Nanobody variants against the ribosomal silencing factor RsfS

A tryptophan set in a strand is the landmark of this site on RsfS, a bacterial ribosomal silencing factor. Acidic and aliphatic residues share the strands with it, and a helical stretch nearby presents leucines and a tyrosine.

Target sequence: MKTNELVEACGRLADDKKAVDVVIMDLNGLTDIADYFVIASGTGERHVRTIADGIREGMKQEGTLPFAVEGYDEGRWIILDYQNVIVHVFLESLRELYDLESLWIEAKRHRVTKENKDIEVGNE

Starting nanobody: QLQLVESGGGLVQAGGSLRLSCTASGSTALMGWFRQGPGKEREFVAVIFISHGRIYYVDSVKGRFTISRDNAKNTLYLQMNSLKSEDTAVYYCAAITDDENPKKYWGKGTRVTVSS

Co-folded model of the target and the binder:
């Protein structure tokens, strides 16, 4: 599965599980940790696990398994490591506190919405 | 309330090495190093996420600095090698507590000066 298809699928699958504030960070050229982060929030520990489960099962149906899954049991910050794409599912209150997104201020960010980009078209 | 005590700063020649320590008075979910150089904003240097063991570095220190932790002592280390003049800064330890109402705490900082 190509990296851009993987990142798009992870974002869509998170949104399908009603994840809050799904953001894709493009890390190309900034670090070699990953090409993209997908960052999403759940409203409670169960919801965080449900989002992570939705991504894992949806990706498994496409023949892709994560290289690592971390933090699942606690449901406060789950990492799904697909190598070039790393998915971070946070308990909503912890996302702001950890502020992972500020570590790469220069990264381009794309917010995943149900319509994805219709708002920008409407304002032209 | 979490207490963070830094040590290990000092004056060192360019190309030299220095090791910073930060001891936390309680359990942490995240510990890291930040720095503030003369006339600059505080910037991220390195962080370790305790539960996952994942480590992130700012690109300018990658390959030169190594973050590590002694879990038994609640002590965070920053090994700084191949130091450059641009590494001159006050280095701050930061931590997030490991409880139901986690909060971020900062140390008072330790000064590192790299001379040419």

Every structure and outcome here comes from a computer prediction, and none from an experiment. Residues are numbered sequentially along each chain, without an antibody numbering scheme. Each design is made from the best so far, the incumbent, and compared with it.

1. F49V+K104W comes out behind in the prediction. In the starting binder, Phe49 of CDR2 lies against the target's Trp77, Tyr98 and Leu100, while Lys104 of CDR3 hydrogen-bonds to the backbone of target Leu97. The variant has no reliable pose, and neither swap can be blamed separately.

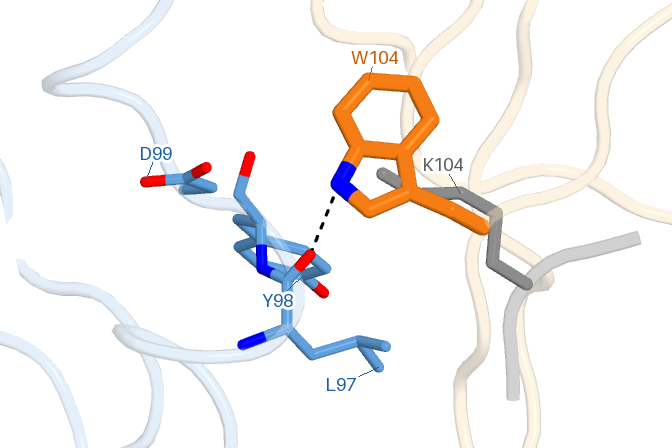
K104W beside target Leu97, Tyr98 and Asp99, with the old side chain in gray, the new one in orange and the target's residues in blue. The close-ups each come from a single predicted structure, whose polar contacts are dashed; the description keeps to bonds found in a majority of the models.

2. I96T lowers predicted affinity. The binder's Ile96, in CDR3, rests on the target's helical Leu97 and Tyr98. Threonine is smaller and more polar, so it may suit that greasy surface less well, though the model cannot place this variant with confidence.

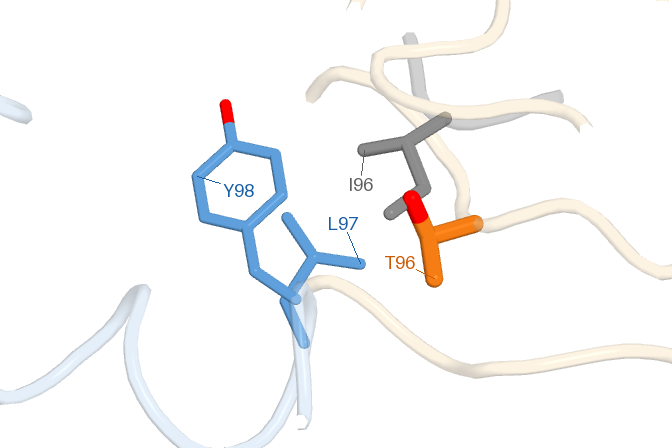
I96T with target Leu97 and Tyr98.

3. F49W+R54H is less likely to bind, by the model. Arg54 in the binder's CDR2 forms salt bridges with target Glu70 and Asp81 and leans on Ile79. Histidine is shorter and mostly neutral, and tryptophan adds bulk at position 49. Either could be the cost, and no dependable pose shows what they touch.

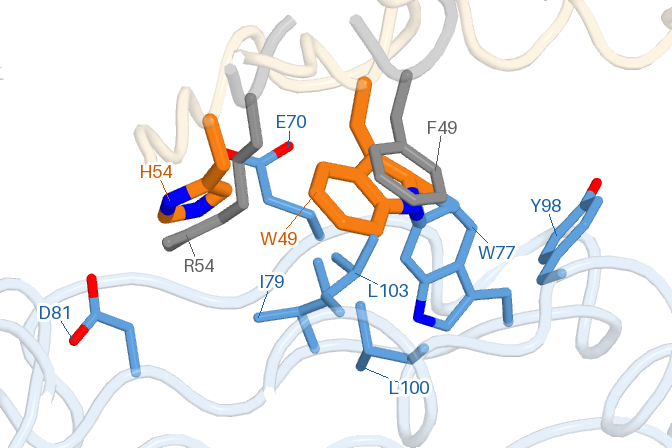
F49W+R54H among target Glu70, Trp77, Ile79, Asp81, Tyr98 and Leu100.

4. L30R+F49Q is a predicted loss. The binder's Leu30, in CDR1, has no steady partner, whereas its Phe49 meets the hydrophobic group around target Trp77. A polar glutamine may fit there poorly, but the pose is uncertain and the new arginine could also matter. The starting nanobody remains the incumbent.

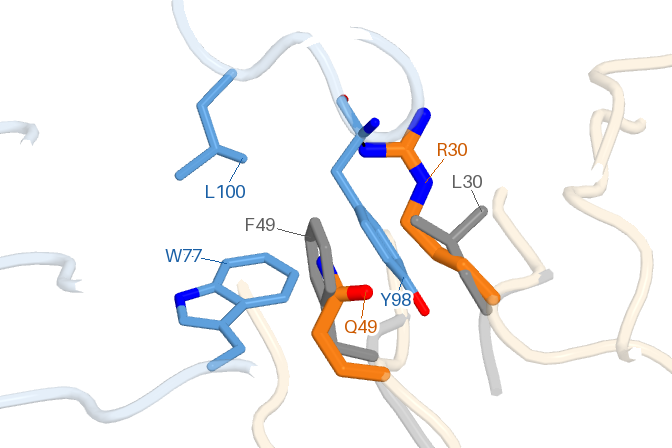
L30R+F49Q near target Trp77, Tyr98 and Leu100.

5. L30W+F49L comes out far ahead in the prediction. The binder's new Trp30 reaches target Tyr98, while its Leu49 keeps target Trp77 and gives up Tyr98 and Leu100. The backbone of binder Glu100 also gains a hydrogen bond to target Arg76. Plausibly the large indole takes over Tyr98 as the compact leucine settles on Trp77, but the credit belongs to the pair. Both swaps are carried forward in the new incumbent.

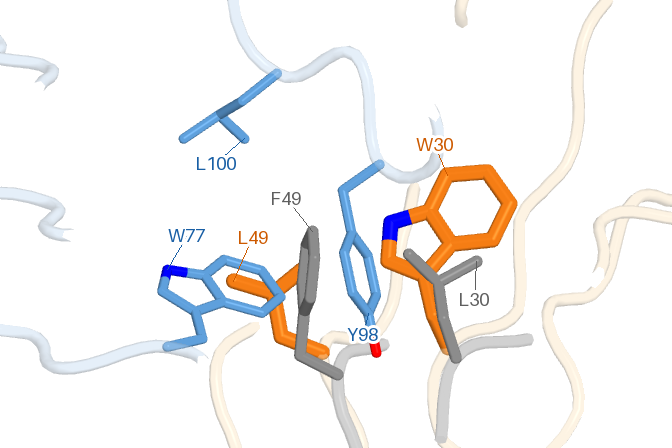
L30W+F49L with target Trp77, Tyr98 and Leu100.

6. With Y56V, predicted affinity is much lower. The binder's Tyr56, at the far end of CDR2, spans target Ile33, Phe37, Leu100 and Trp104. Valine reaches only Trp104, and binder Arg54 loses both its salt bridge to target Glu70 and its contact with Ile79. A small side chain seems unable to cover so broad a hydrophobic patch.

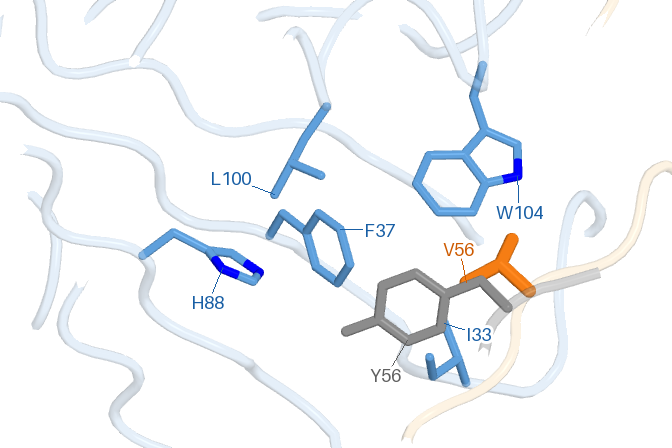
Y56V facing target Ile33, Phe37, His88, Leu100 and Trp104.

7. S51L+H52F is a large predicted loss. In the incumbent's CDR2, Ser51 makes no consistent contact, but His52 sits against target Glu70, Trp77 and Ile79 and hydrogen-bonds to the Trp77 backbone. A phenylalanine ring cannot make that bond. The variant's placement is unreliable, and this design alone does not separate the swaps.

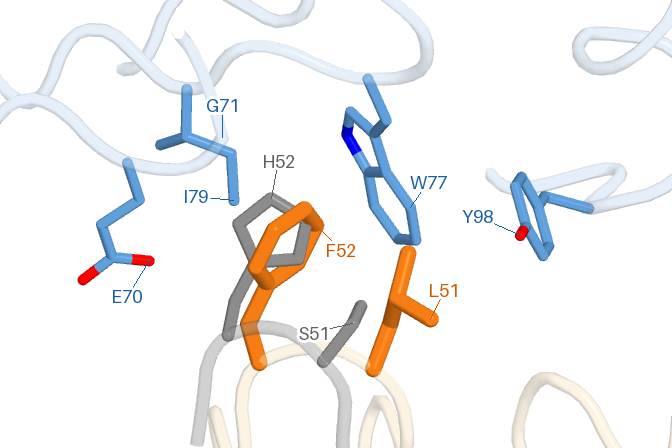
S51L+H52F beside target Glu70, Gly71, Trp77, Ile79 and Tyr98.

8. Y56L falls behind in the prediction. Leucine holds on to target Ile33 and Trp104 but misses Phe37 and Leu100. The hydrogen bonds from binder Glu100 to target Arg76 and from binder Lys104 to target Leu97 also disappear. The loss is milder than with valine, perhaps because leucine covers more of the patch.

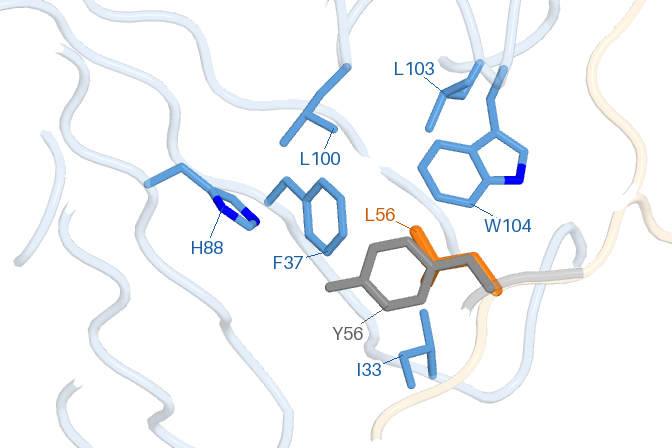
Y56L among target Ile33, Phe37, Leu100, Leu103 and Trp104.

9. R54H+D99W is far less likely to bind, by the model. Asp99 in the binder's CDR3 only grazes target Arg76, while binder Arg54 pairs with the target's Glu70 and Asp81. Removing that positive charge is a reasonable suspect, but the bulky tryptophan arrives with it, and no trustworthy pose emerges.

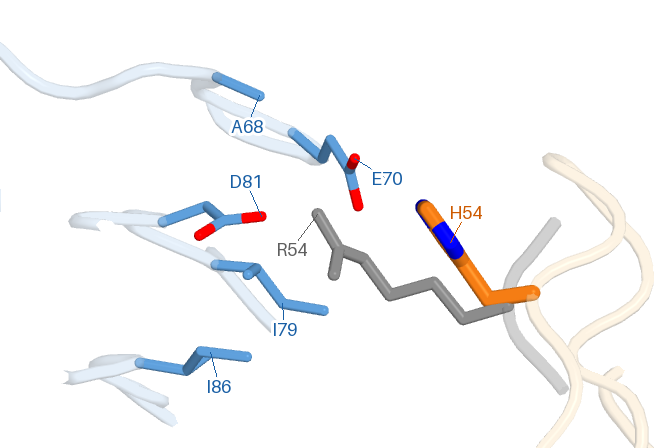
R54H, with the variant laid onto the incumbent's pose, near target Ala68, Glu70, Ile79, Asp81 and Ile86.

10. W30V+Y56I sharply lowers predicted affinity. Both swaps trade an aromatic ring for a smaller branched side chain, one facing target Tyr98 and the other the patch around target Phe37 and Trp104. Thinner packing at either place could explain the result, although the model settles on no clear arrangement.

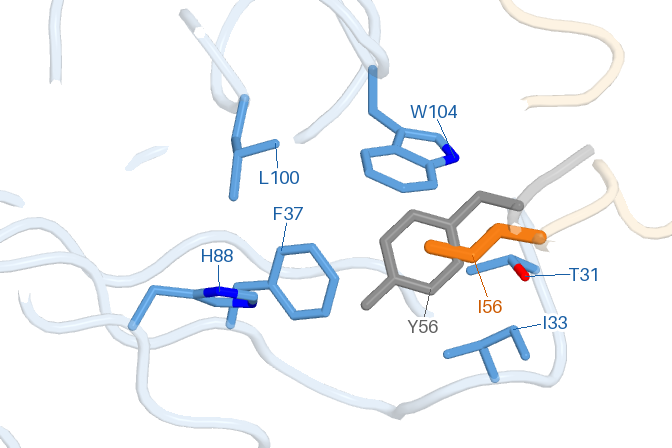
Y56I with target Thr31, Ile33, Phe37, Leu100 and Trp104.

11. L49Y is a predicted loss. Tyrosine touches target Tyr98 and Leu100 as well as Trp77, and binder Val47 picks up target Leu103. In CDR3, however, Glu100 loses its backbone bond to target Arg76, and Lys104 no longer lies against target Leu97. The larger ring may shift the binder at the expense of CDR3: added contact at one position need not improve the whole interface.

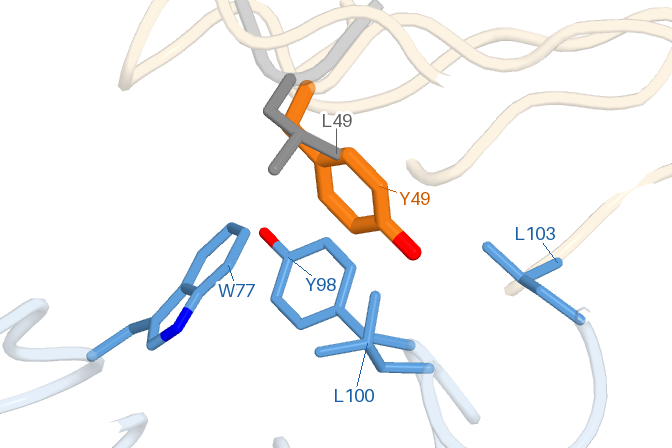
L49Y against target Trp77, Tyr98, Leu100 and Leu103.

12. E100W comes out far behind in the prediction. The binder's Glu100 bonds to target Arg76 through its backbone, which tryptophan could in principle do too. The variant lacks a reliable pose, and the contacts do not explain the size of the loss.

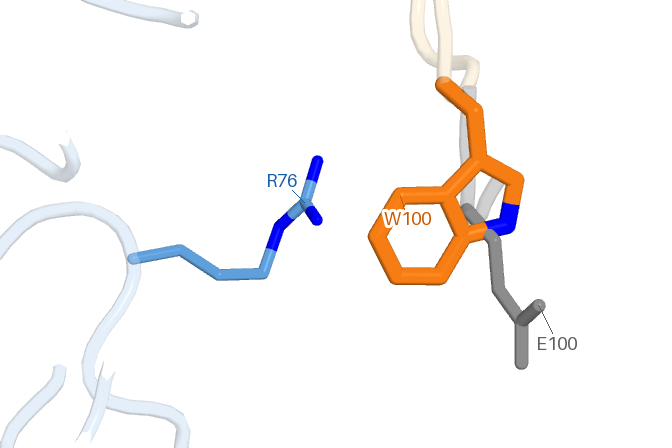
E100W next to target Arg76.

13. For H52F alone, predicted affinity is much lower. Phenylalanine still lies on target Glu70, Trp77 and Ile79, but the hydrogen bond to the Trp77 backbone is gone, as is the one from binder Glu100 to target Arg76. New contacts from binder Val47 to target Leu103 and from binder Lys62 to target Asp32 do not compensate. This suggests that histidine contributes polar chemistry as well as a flat ring.

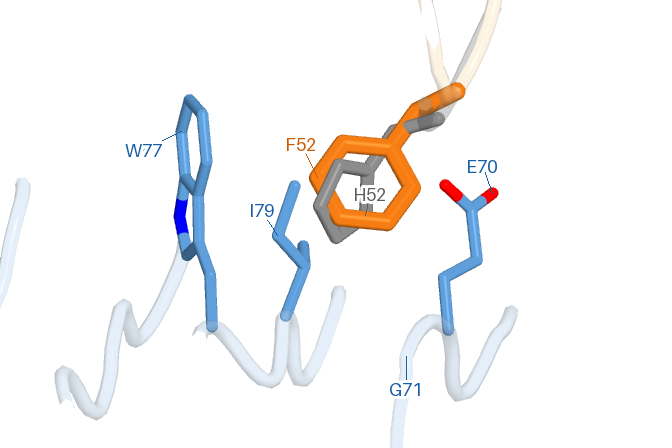
H52F with target Glu70, Gly71, Trp77 and Ile79.

14. H52I makes the nanobody far less likely to bind, by the model. Isoleucine has neither a flat ring nor a side-chain group able to bond to the backbone of target Trp77. That may account for the result, but the new contacts cannot be read with confidence.

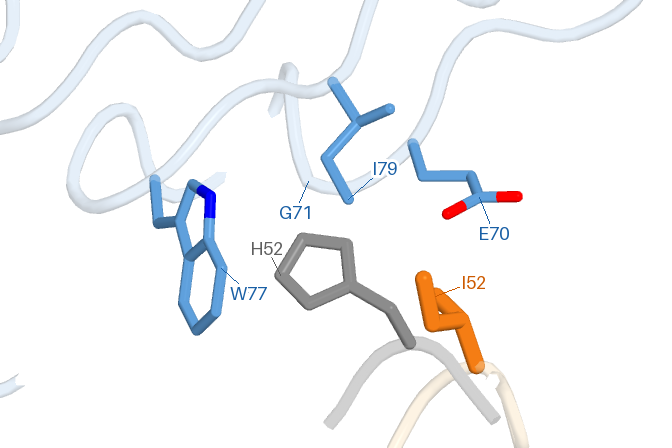
H52I, superimposed on the incumbent's pose, beside target Glu70, Gly71, Trp77 and Ile79.

15. Y56H brings a large predicted loss. Histidine keeps a ring, but one smaller and more polar than tyrosine's, probably a poor match for target Ile33, Phe37, Leu100 and Trp104. The model finds no convincing way to seat this variant.

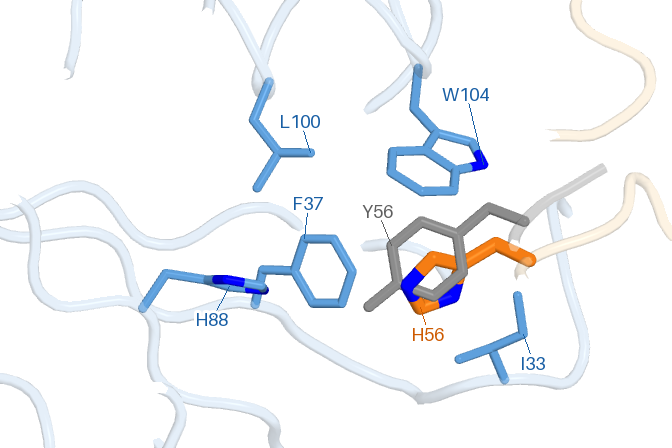
Y56H near target Ile33, Phe37, His88, Leu100 and Trp104.

16. K103Y lands far behind in the prediction. The binder's Lys103, in CDR3, only brushes target Leu97, and the variant's pose is uncertain. So slight a contact leaves the outcome unexplained.

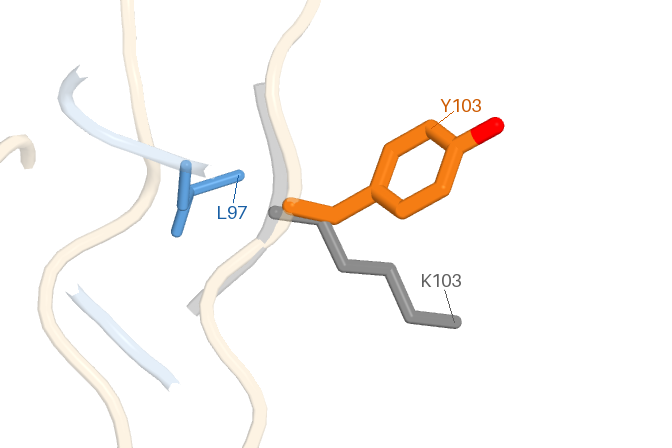
K103Y, overlaid on the incumbent's pose, with target Leu97.

17. A29S raises predicted affinity. Ala29 in the binder's CDR1 hardly meets target Tyr98, whereas serine forms a hydrogen bond with it. The gain likely comes from adding a hydroxyl, with little extra bulk, beside a ring that binder Trp30 already covers. Ser29 joins Trp30 and Leu49 in the new incumbent.

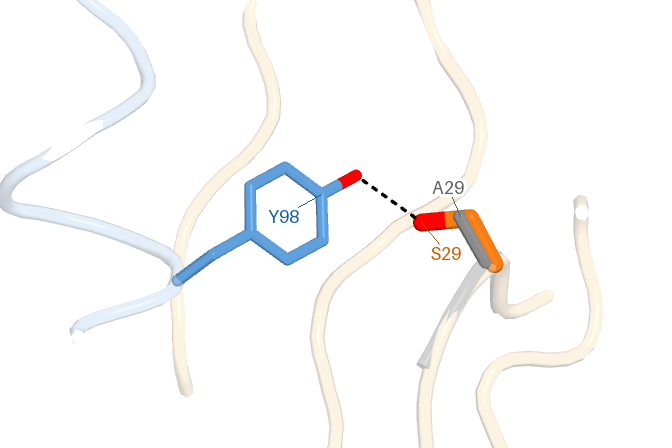
A29S beside target Tyr98.

18. H52Y+Y56F is much less likely to bind, by the model. The binder's Tyr52 keeps histidine's contacts, including a bond to the backbone of target Trp77, and adds target Gly71. Its Phe56 retains target Ile33 and Trp104 but exchanges Phe37 and Leu100 for Leu103, and its Arg54 stops packing against target Asp81. Either swap could be responsible, and keeping the Trp77 bond is evidently not enough.

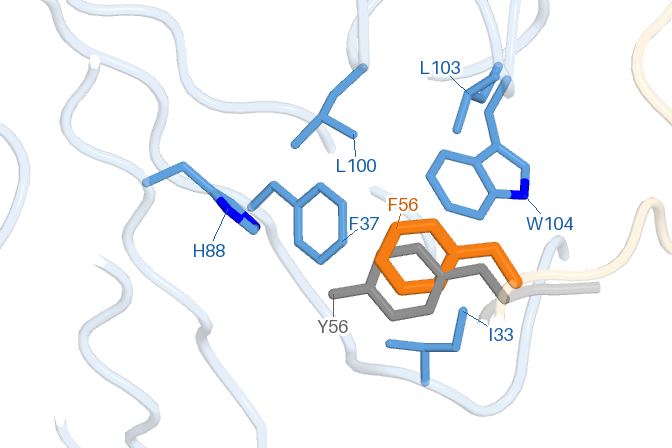
Y56F among target Ile33, Phe37, Leu100, Leu103 and Trp104.

19. H52N gives a much lower predicted affinity. Asparagine can form hydrogen bonds but has no ring to lay against target Trp77 and Ile79. With no firm pose to inspect, the inference is that binder position 52 needs histidine's shape and polarity together.

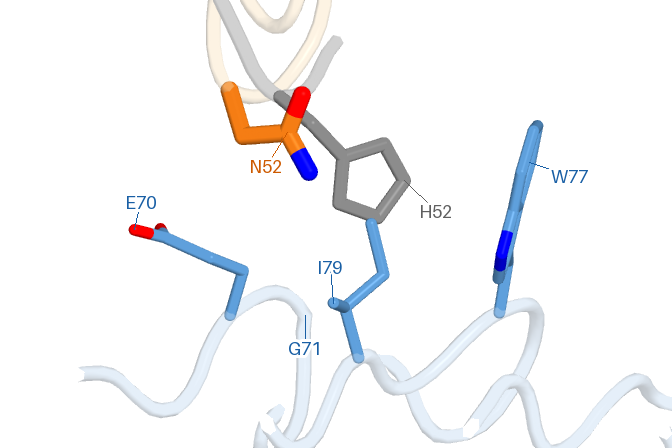
H52N with target Glu70, Gly71, Trp77 and Ile79.

The best overall is design 17, which carries A29S+L30W+F49L. It comes out far ahead of the start in the prediction, and its interface is modelled with confidence.

Final sequence: QLQLVESGGGLVQAGGSLRLSCTASGSTSWMGWFRQGPGKEREFVAVILISHGRIYYVDSVKGRFTISRDNAKNTLYLQMNSLKSEDTAVYYCAAITDDENPKKYWGKGTRVTVSS

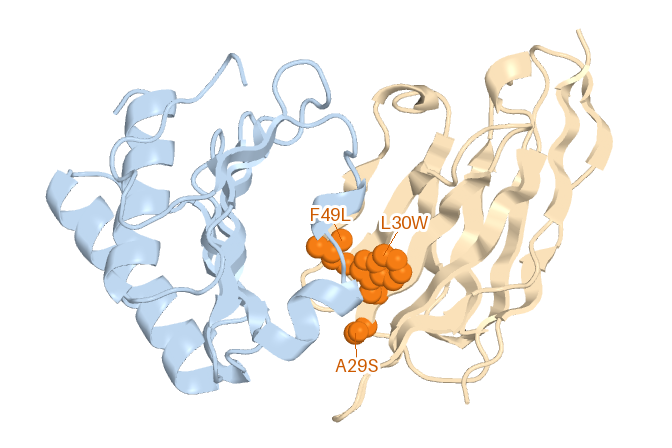
The whole final complex, with the target in pale blue, the binder in pale orange and the side chains that differ from the start as orange spheres.

On the target's strands, the predictions favor a binder with His52, whose compact polar ring lies on target Glu70, Trp77 and Ile79 and bonds to the Trp77 backbone. Beside it, binder Arg54 offers a long, positive side chain to target Glu70 and Asp81, though it is never swapped alone. At binder position 56 they favor tyrosine, broad enough to span target Ile33, Phe37, Leu100 and Trp104.

Around target Tyr98 and Trp77, the predictions favor a small hydrogen-bonding serine at binder position 29, and a large aromatic Trp30 paired with a compact Leu49. Along the target's Leu94, Leu97 and Tyr98, CDR3 supplies hydrophobic packing from Ile96 and Pro102, while its Lys104 bonds to the target backbone.

By the model, the things to avoid are replacing the binder's His52, shrinking its Tyr56, putting threonine at position 96 and enlarging Leu49 to tyrosine. Bulky aromatics at binder positions 100 and 103 are also large predicted losses, so a side chain with little target contact is not necessarily free to change.